# Designing a minibinder for a thiamine-binding domain protein

The target is a thiamine-binding protein domain-containing protein from Bacillaceae.

Target sequence: MALLEISVAPIGTTQTSMSHFVTNAIRLAEKEGFKYHVGPTSTVFEGDVDELFELARDIHTGALKNGSDRVVTNIKIEDREDNALTIDGQVNEVKRSIG

Starting binder: SSLIAEVVLYSEGDRTYLIIDSPSRRFRDGVADMFRRSPRFRLRPLYRDDRTRIYELTIRSERRRR

All structures and binding effects here are computed predictions, not measurements.

## The binder's first helix and first strand

Q: How does F to S at binder position 27 affect affinity?

A: Predicted affinity increases. F27, in the first helix, lies against target I77, whereas serine makes no steady contact. Binder L3 now meets I77 and binder M34 reaches target V49, so removing the ring may let the surfaces settle differently. This becomes the best design so far, and subsequent changes build on it.

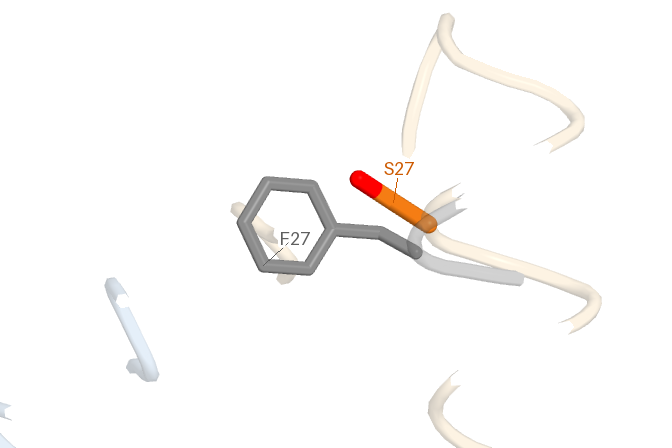
F to S at position 27, with the old side chain gray and the new orange; target residues, blue in these close-ups, are too distant to appear. The close-ups each come from a single predicted structure, whose polar contacts are dashed; only those that persist from model to model count as bonds in the text.

Q: True or false: L to E at position 3 costs some binding.

A: True, predicted binding falls. This first-strand residue keeps its backbone hydrogen bond to target D79, but gives up hydrophobic contact with I77 and puts a negative charge near target E81. Repulsion is a plausible cause. The change is dropped.

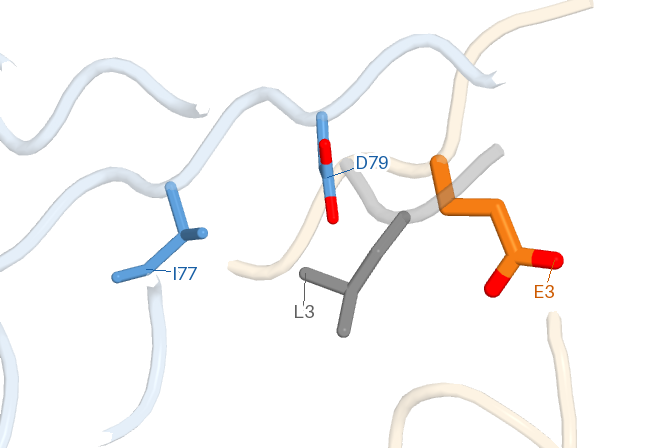
L to E at position 3, with target I77 and D79.

Q: Would V to T at position 7 strengthen the grip?

A: No, the modelled grip weakens greatly. Both residues touch target I75 and hydrogen-bond to its backbone, but threonine brings a hydroxyl to a greasy spot. Binder L3 and A5 also lose their contacts with target I77, suggesting that the strand pairing loosens. V7 stays.

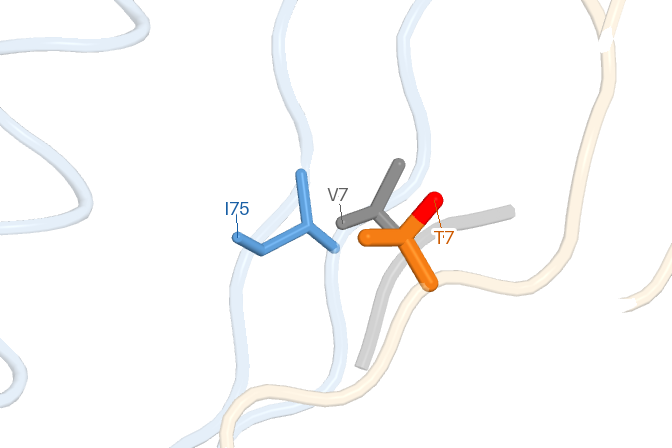
V to T at position 7, with target I75.

Q: V to A at position 7 with R to K at position 40: good idea or bad?

A: Bad; predicted binding drops. Alanine keeps the backbone bond to target I75 but no longer nestles against it. In a binder loop, K40 remains a positive charge near target R57. The lost packing seems the likelier cause, though neither change is isolated. Neither is kept.

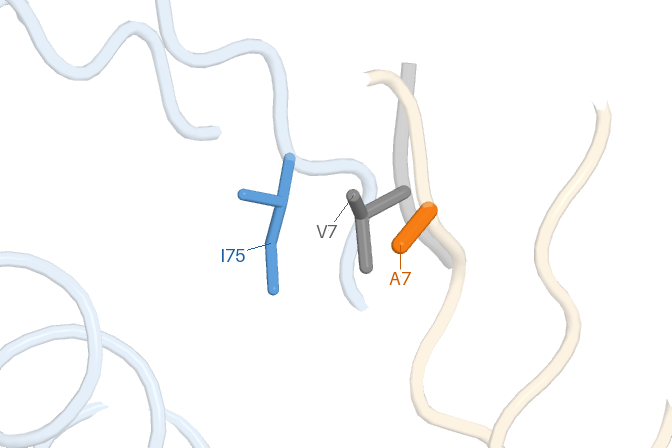
V to A at position 7, with target I75.

Q: Imagine the best design so far with L to I at position 3, E to D at position 6 and S to A at position 38. How does affinity compare?

A: Predicted affinity is comparable, so nothing is adopted. I3 loses contact with target I77, D6 forms a salt bridge with target K76 where glutamate simply rested against it, and loop residue A38 grazes target R57. These effects may cancel, or each may be small.

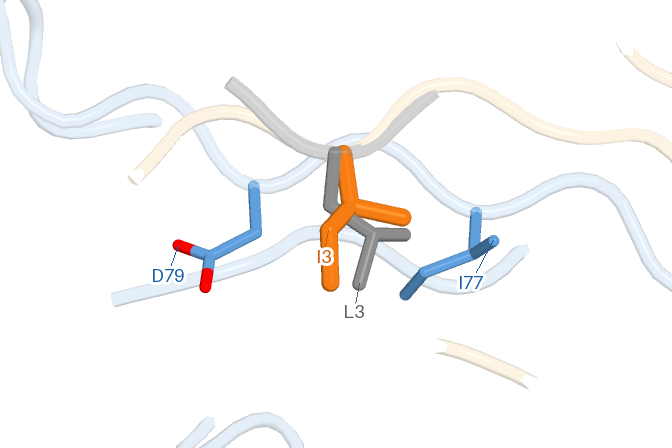
L to I at position 3, with target I77 and D79.

## Along the paired strands and beside the target helix

Q: What is the effect of S to H at position 1 with S to Q at position 11?

A: Predicted affinity decreases sharply, and no reliable bound arrangement emerges. S1 only brushes target E81, but S11 hydrogen-bonds to target H60, sits against L64 and pairs with the V71 backbone. Glutamine may be too large there, although histidine could contribute. Both serines stay.

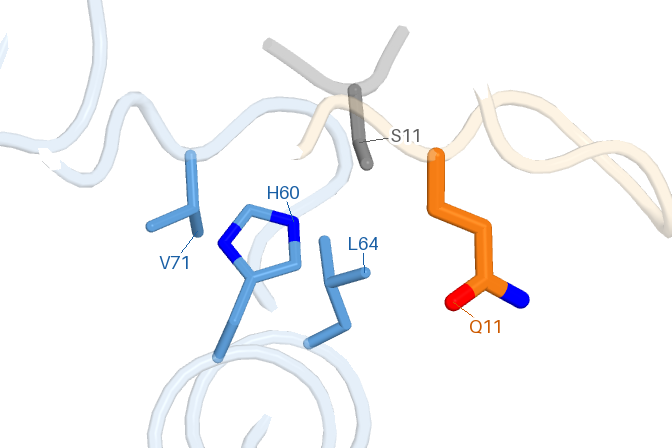
S to Q at position 11, with target H60, L64 and V71.

Q: True or false: L to E at position 3 with F to Y at position 41 costs binding.

A: True, the prediction is weaker binding. Y41, in the binder's third strand, keeps the ring against target R57 and adds a hydrogen bond to it. E3 again loses target I77 and is unfavorable alone, so tyrosine evidently does not rescue it. The pair is discarded.

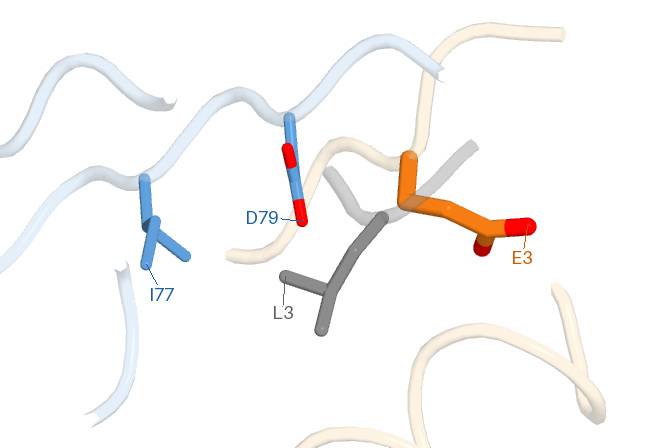
L to E at position 3, with target I77 and D79.

Q: Would L to M at position 9 tighten binding?

A: No, computed binding stays roughly where it was. Methionine preserves leucine's contact with target H60 and backbone bond to T73, and also leans on T73. The site appears to accept another sizable hydrophobic residue. L9 is retained.

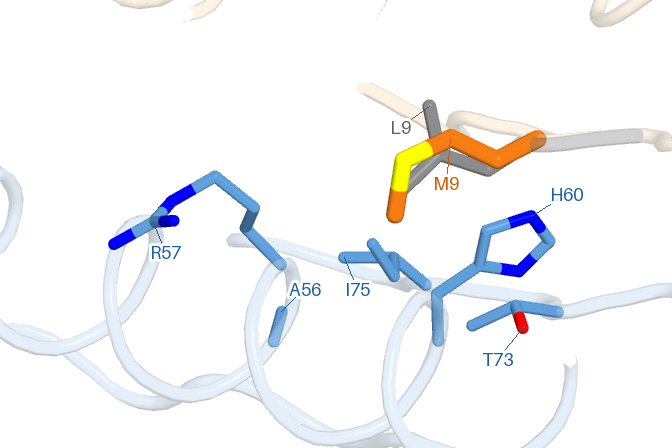
L to M at position 9, with target residues including H60, T73 and I75.

Q: Is L to E at position 3 with L to V at position 9 a good idea?

A: No; predicted binding drops steeply, and both changes are dropped. E3 loses target I77, while V9 still touches target H60 and bonds to T73. The result is worse than with E3 alone, suggesting that valine fills the site less well, though its contacts do not show this.

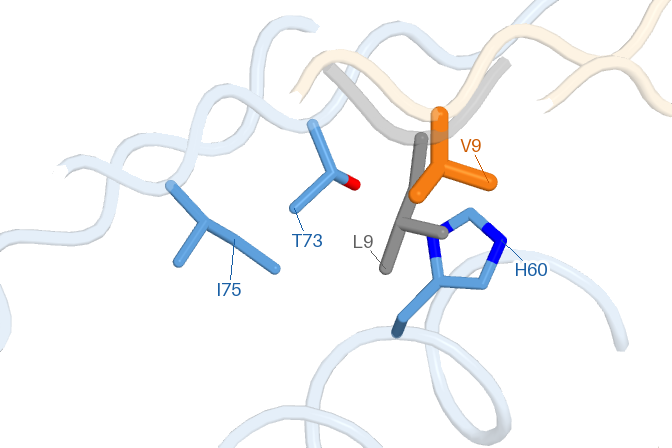
L to V at position 9, with target H60, T73 and I75.

Q: Suppose the binder has V to A at position 8 and F to L at position 35. How does it compare?

A: Expected affinity is lower. Position 8 has only glancing contacts around target T73 and N74 either way. In the helix, L35 still meets target F53, but binder V31 no longer does. Smaller side chains may support this patch less well, though the blame cannot be assigned. Neither change is kept.

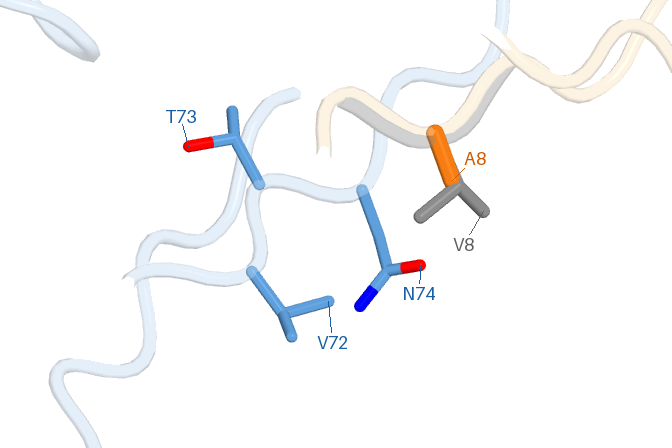
V to A at position 8, with target V72, T73 and N74.

Q: How does L to M at position 3 affect affinity?

A: There is no discernible predicted effect, and L3 stays. Methionine keeps the backbone bond to target D79 but loses the packing on I77. That contact thus seems dispensable, which points to charge or polarity as glutamate's problem here.

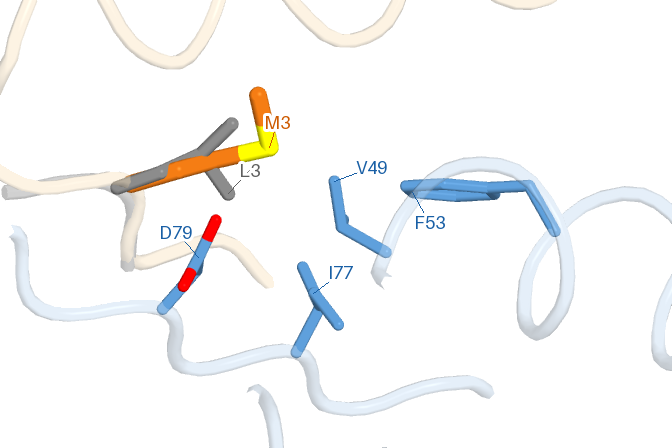
L to M at position 3, with target V49, F53, I77 and D79.

Q: True or false: S to K at position 11 with R to L at position 40 sacrifices binding.

A: True, predicted binding falls drastically, leaving no trustworthy model of the complex. Leucine removes a positive charge near target R57, but lysine replaces the small serine beside target H60 and L64. Crowding there is a reasonable, unproven explanation. Neither change survives.

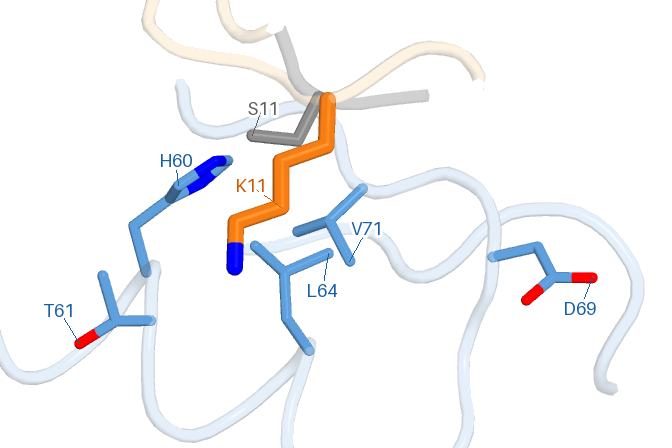
S to K at position 11, laid onto the earlier pose, with target residues including H60, L64 and V71.

## The binder's loops and their neighboring contacts

Q: Would R to F at position 64 improve the grip?

A: No, the modelled grip is about the same. Neither residue in this binder loop contacts the target steadily, so the ring has no evident partner. R64 stays.

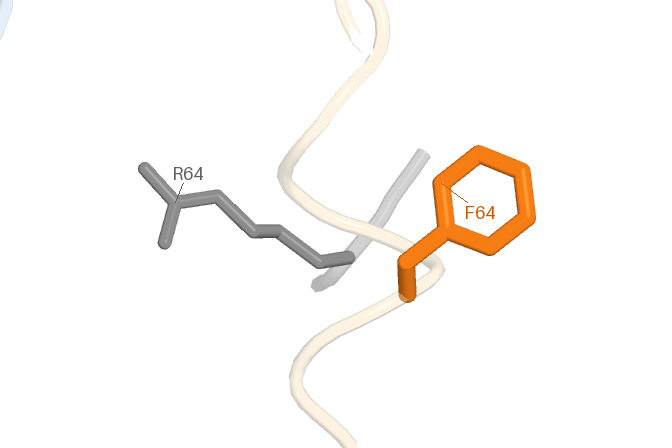
R to F at position 64, with no target residue close enough to draw.

Q: S to D at position 1, L to E at position 3 and R to F at position 40: good or bad for binding?

A: Bad; computed binding declines. F40 trades a like-charge encounter for packing against target R57. However, D1 skims target D79 and R80, and E3 loses I77. Added negative charge near the target's acidic D79 and E81 may outweigh any benefit. All three are set aside.

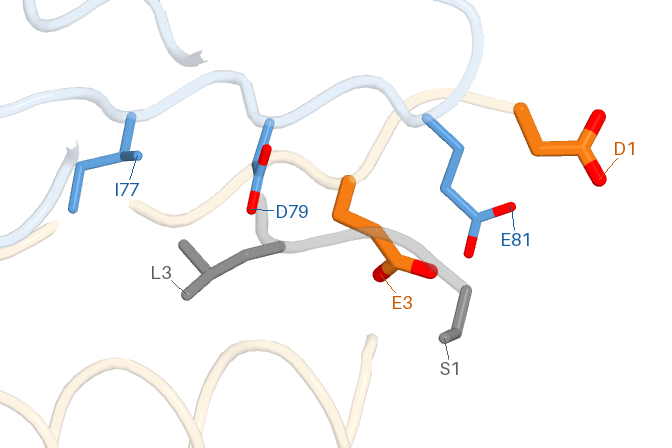
L to E at position 3 and S to D at position 1, with target I77, D79 and E81.

Q: Imagine changing only R to Q at position 64. How does affinity compare?

A: Predicted affinity is roughly unchanged. Glutamine, like arginine, finds no lasting target partner, so this position seems to matter little. The change is not adopted.

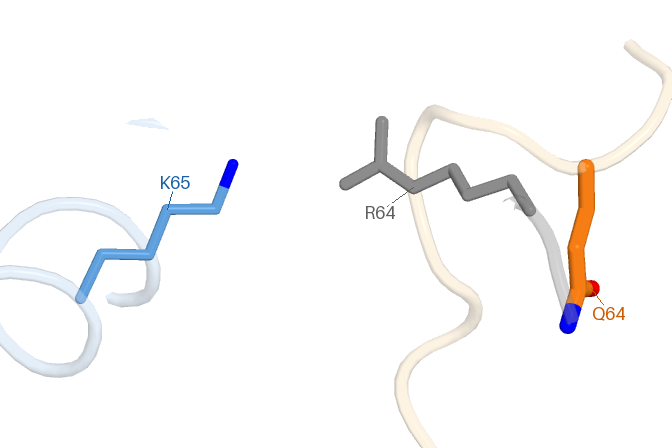
R to Q at position 64, with target K65.

Q: What does S to L at position 11 do to affinity?

A: Predicted affinity plummets, and the binder cannot be placed with confidence. Leucine is bulkier and cannot make serine's hydrogen bond to target H60. With this change isolated, and glutamine and lysine designs faring similarly, the site appears to need a small hydrogen-bonding residue. S11 stays.

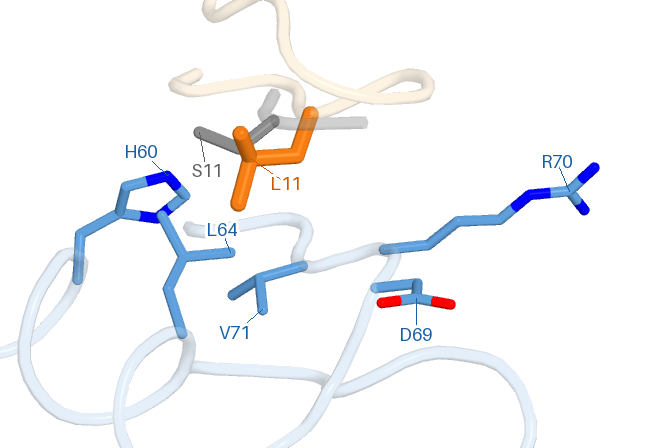
S to L at position 11, laid onto the earlier pose, with target residues including H60, L64 and V71.

Q: True or false: E to D at position 12 with M to A at position 34 costs binding.

A: False; predicted binding improves. The shorter D12 keeps the salt bridge to target R70, while binder Y10 takes over packing against that arginine. A34 lets go of target V49 but still touches F53, and binder R26 gains a salt bridge to target E81. Either change could be responsible, and both enter the best design so far.

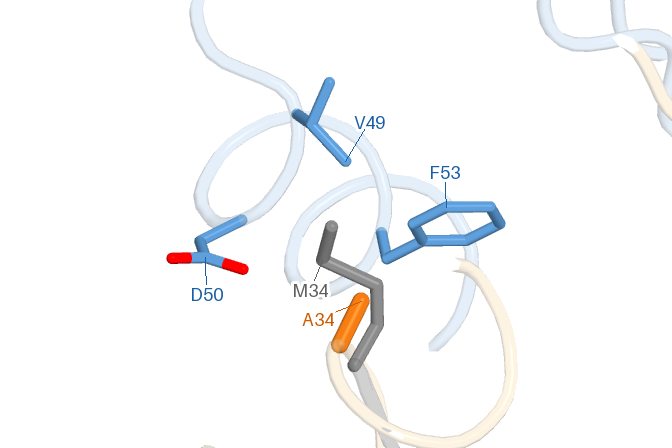
M to A at position 34, with target V49, D50 and F53.

Q: Would E to Y at position 6 strengthen binding?

A: No, predicted binding holds level. Glutamate now only grazes target I75, whereas tyrosine lies against target K76. The added contact brings no clear benefit, so E6 stays.

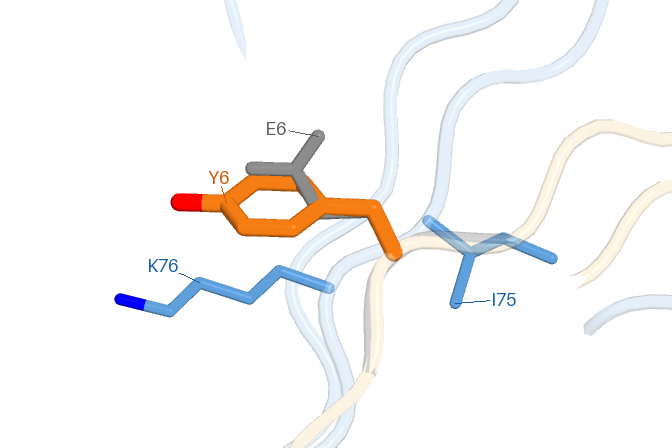
E to Y at position 6, with target I75 and K76.

Q: S to R at position 2, L to I at position 9 and R to H at position 40: good idea or bad?

A: Good; predicted affinity rises, and all three are kept. R2 loses serine's hydrogen bonds to target D79 and E81 but brings positive charge near them. I9 preserves the contacts with target H60, T73 and I75, and its branched shape suits a strand. H40 withdraws from the target, giving up a salt bridge to D58 along with the like-charge contact with R57. No single change can be credited.

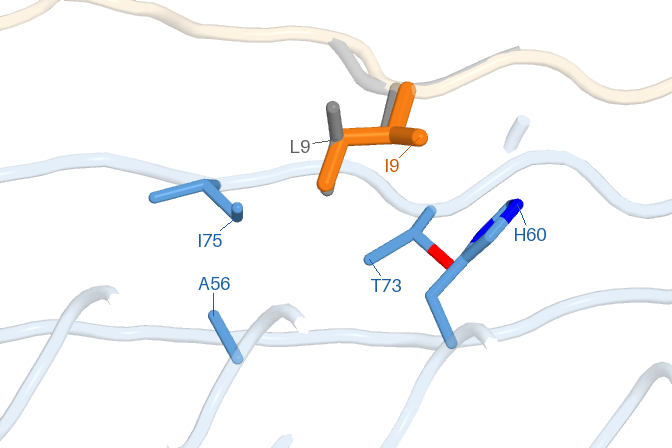
L to I at position 9, with target A56, H60, T73 and I75.

## The interface as a whole

This design is the best overall, with a confidently modelled interface and far stronger predicted binding than the start. It carries R2, I9, D12, S27, A34 and H40.

Final binder: SRLIAEVVIYSDGDRTYLIIDSPSRRSRDGVADAFRRSPHFRLRPLYRDDRTRIYELTIRSERRRR

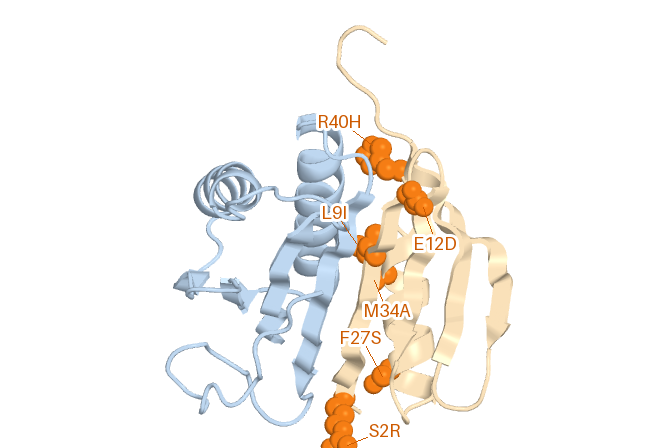
The final complex, with the target pale blue, the binder pale orange and side chains that differ from the start as orange spheres.

The predictions favor a binder whose first strand pairs backbone to backbone with the target from D79 to D69. Along that strand, they favor an uncharged hydrophobic residue at position 3, valine at 7 against target I75, and isoleucine, leucine or methionine at 9 against H60. Serine at 11 hydrogen-bonds to target H60, and an acidic residue at 12 pairs with R70.

Beside the strand, binder V31, A34 and F35 cover target F53, the rings of F35 and F41 meet R57, and binder R37 forms a salt bridge with D50. Serine is preferred to phenylalanine at position 27, while positions 6 and 64 appear tolerant.

The predictions argue against glutamate at 3, threonine at 7 and, probably, smaller residues at 7 or 9. Above all, they disfavor a large side chain at 11.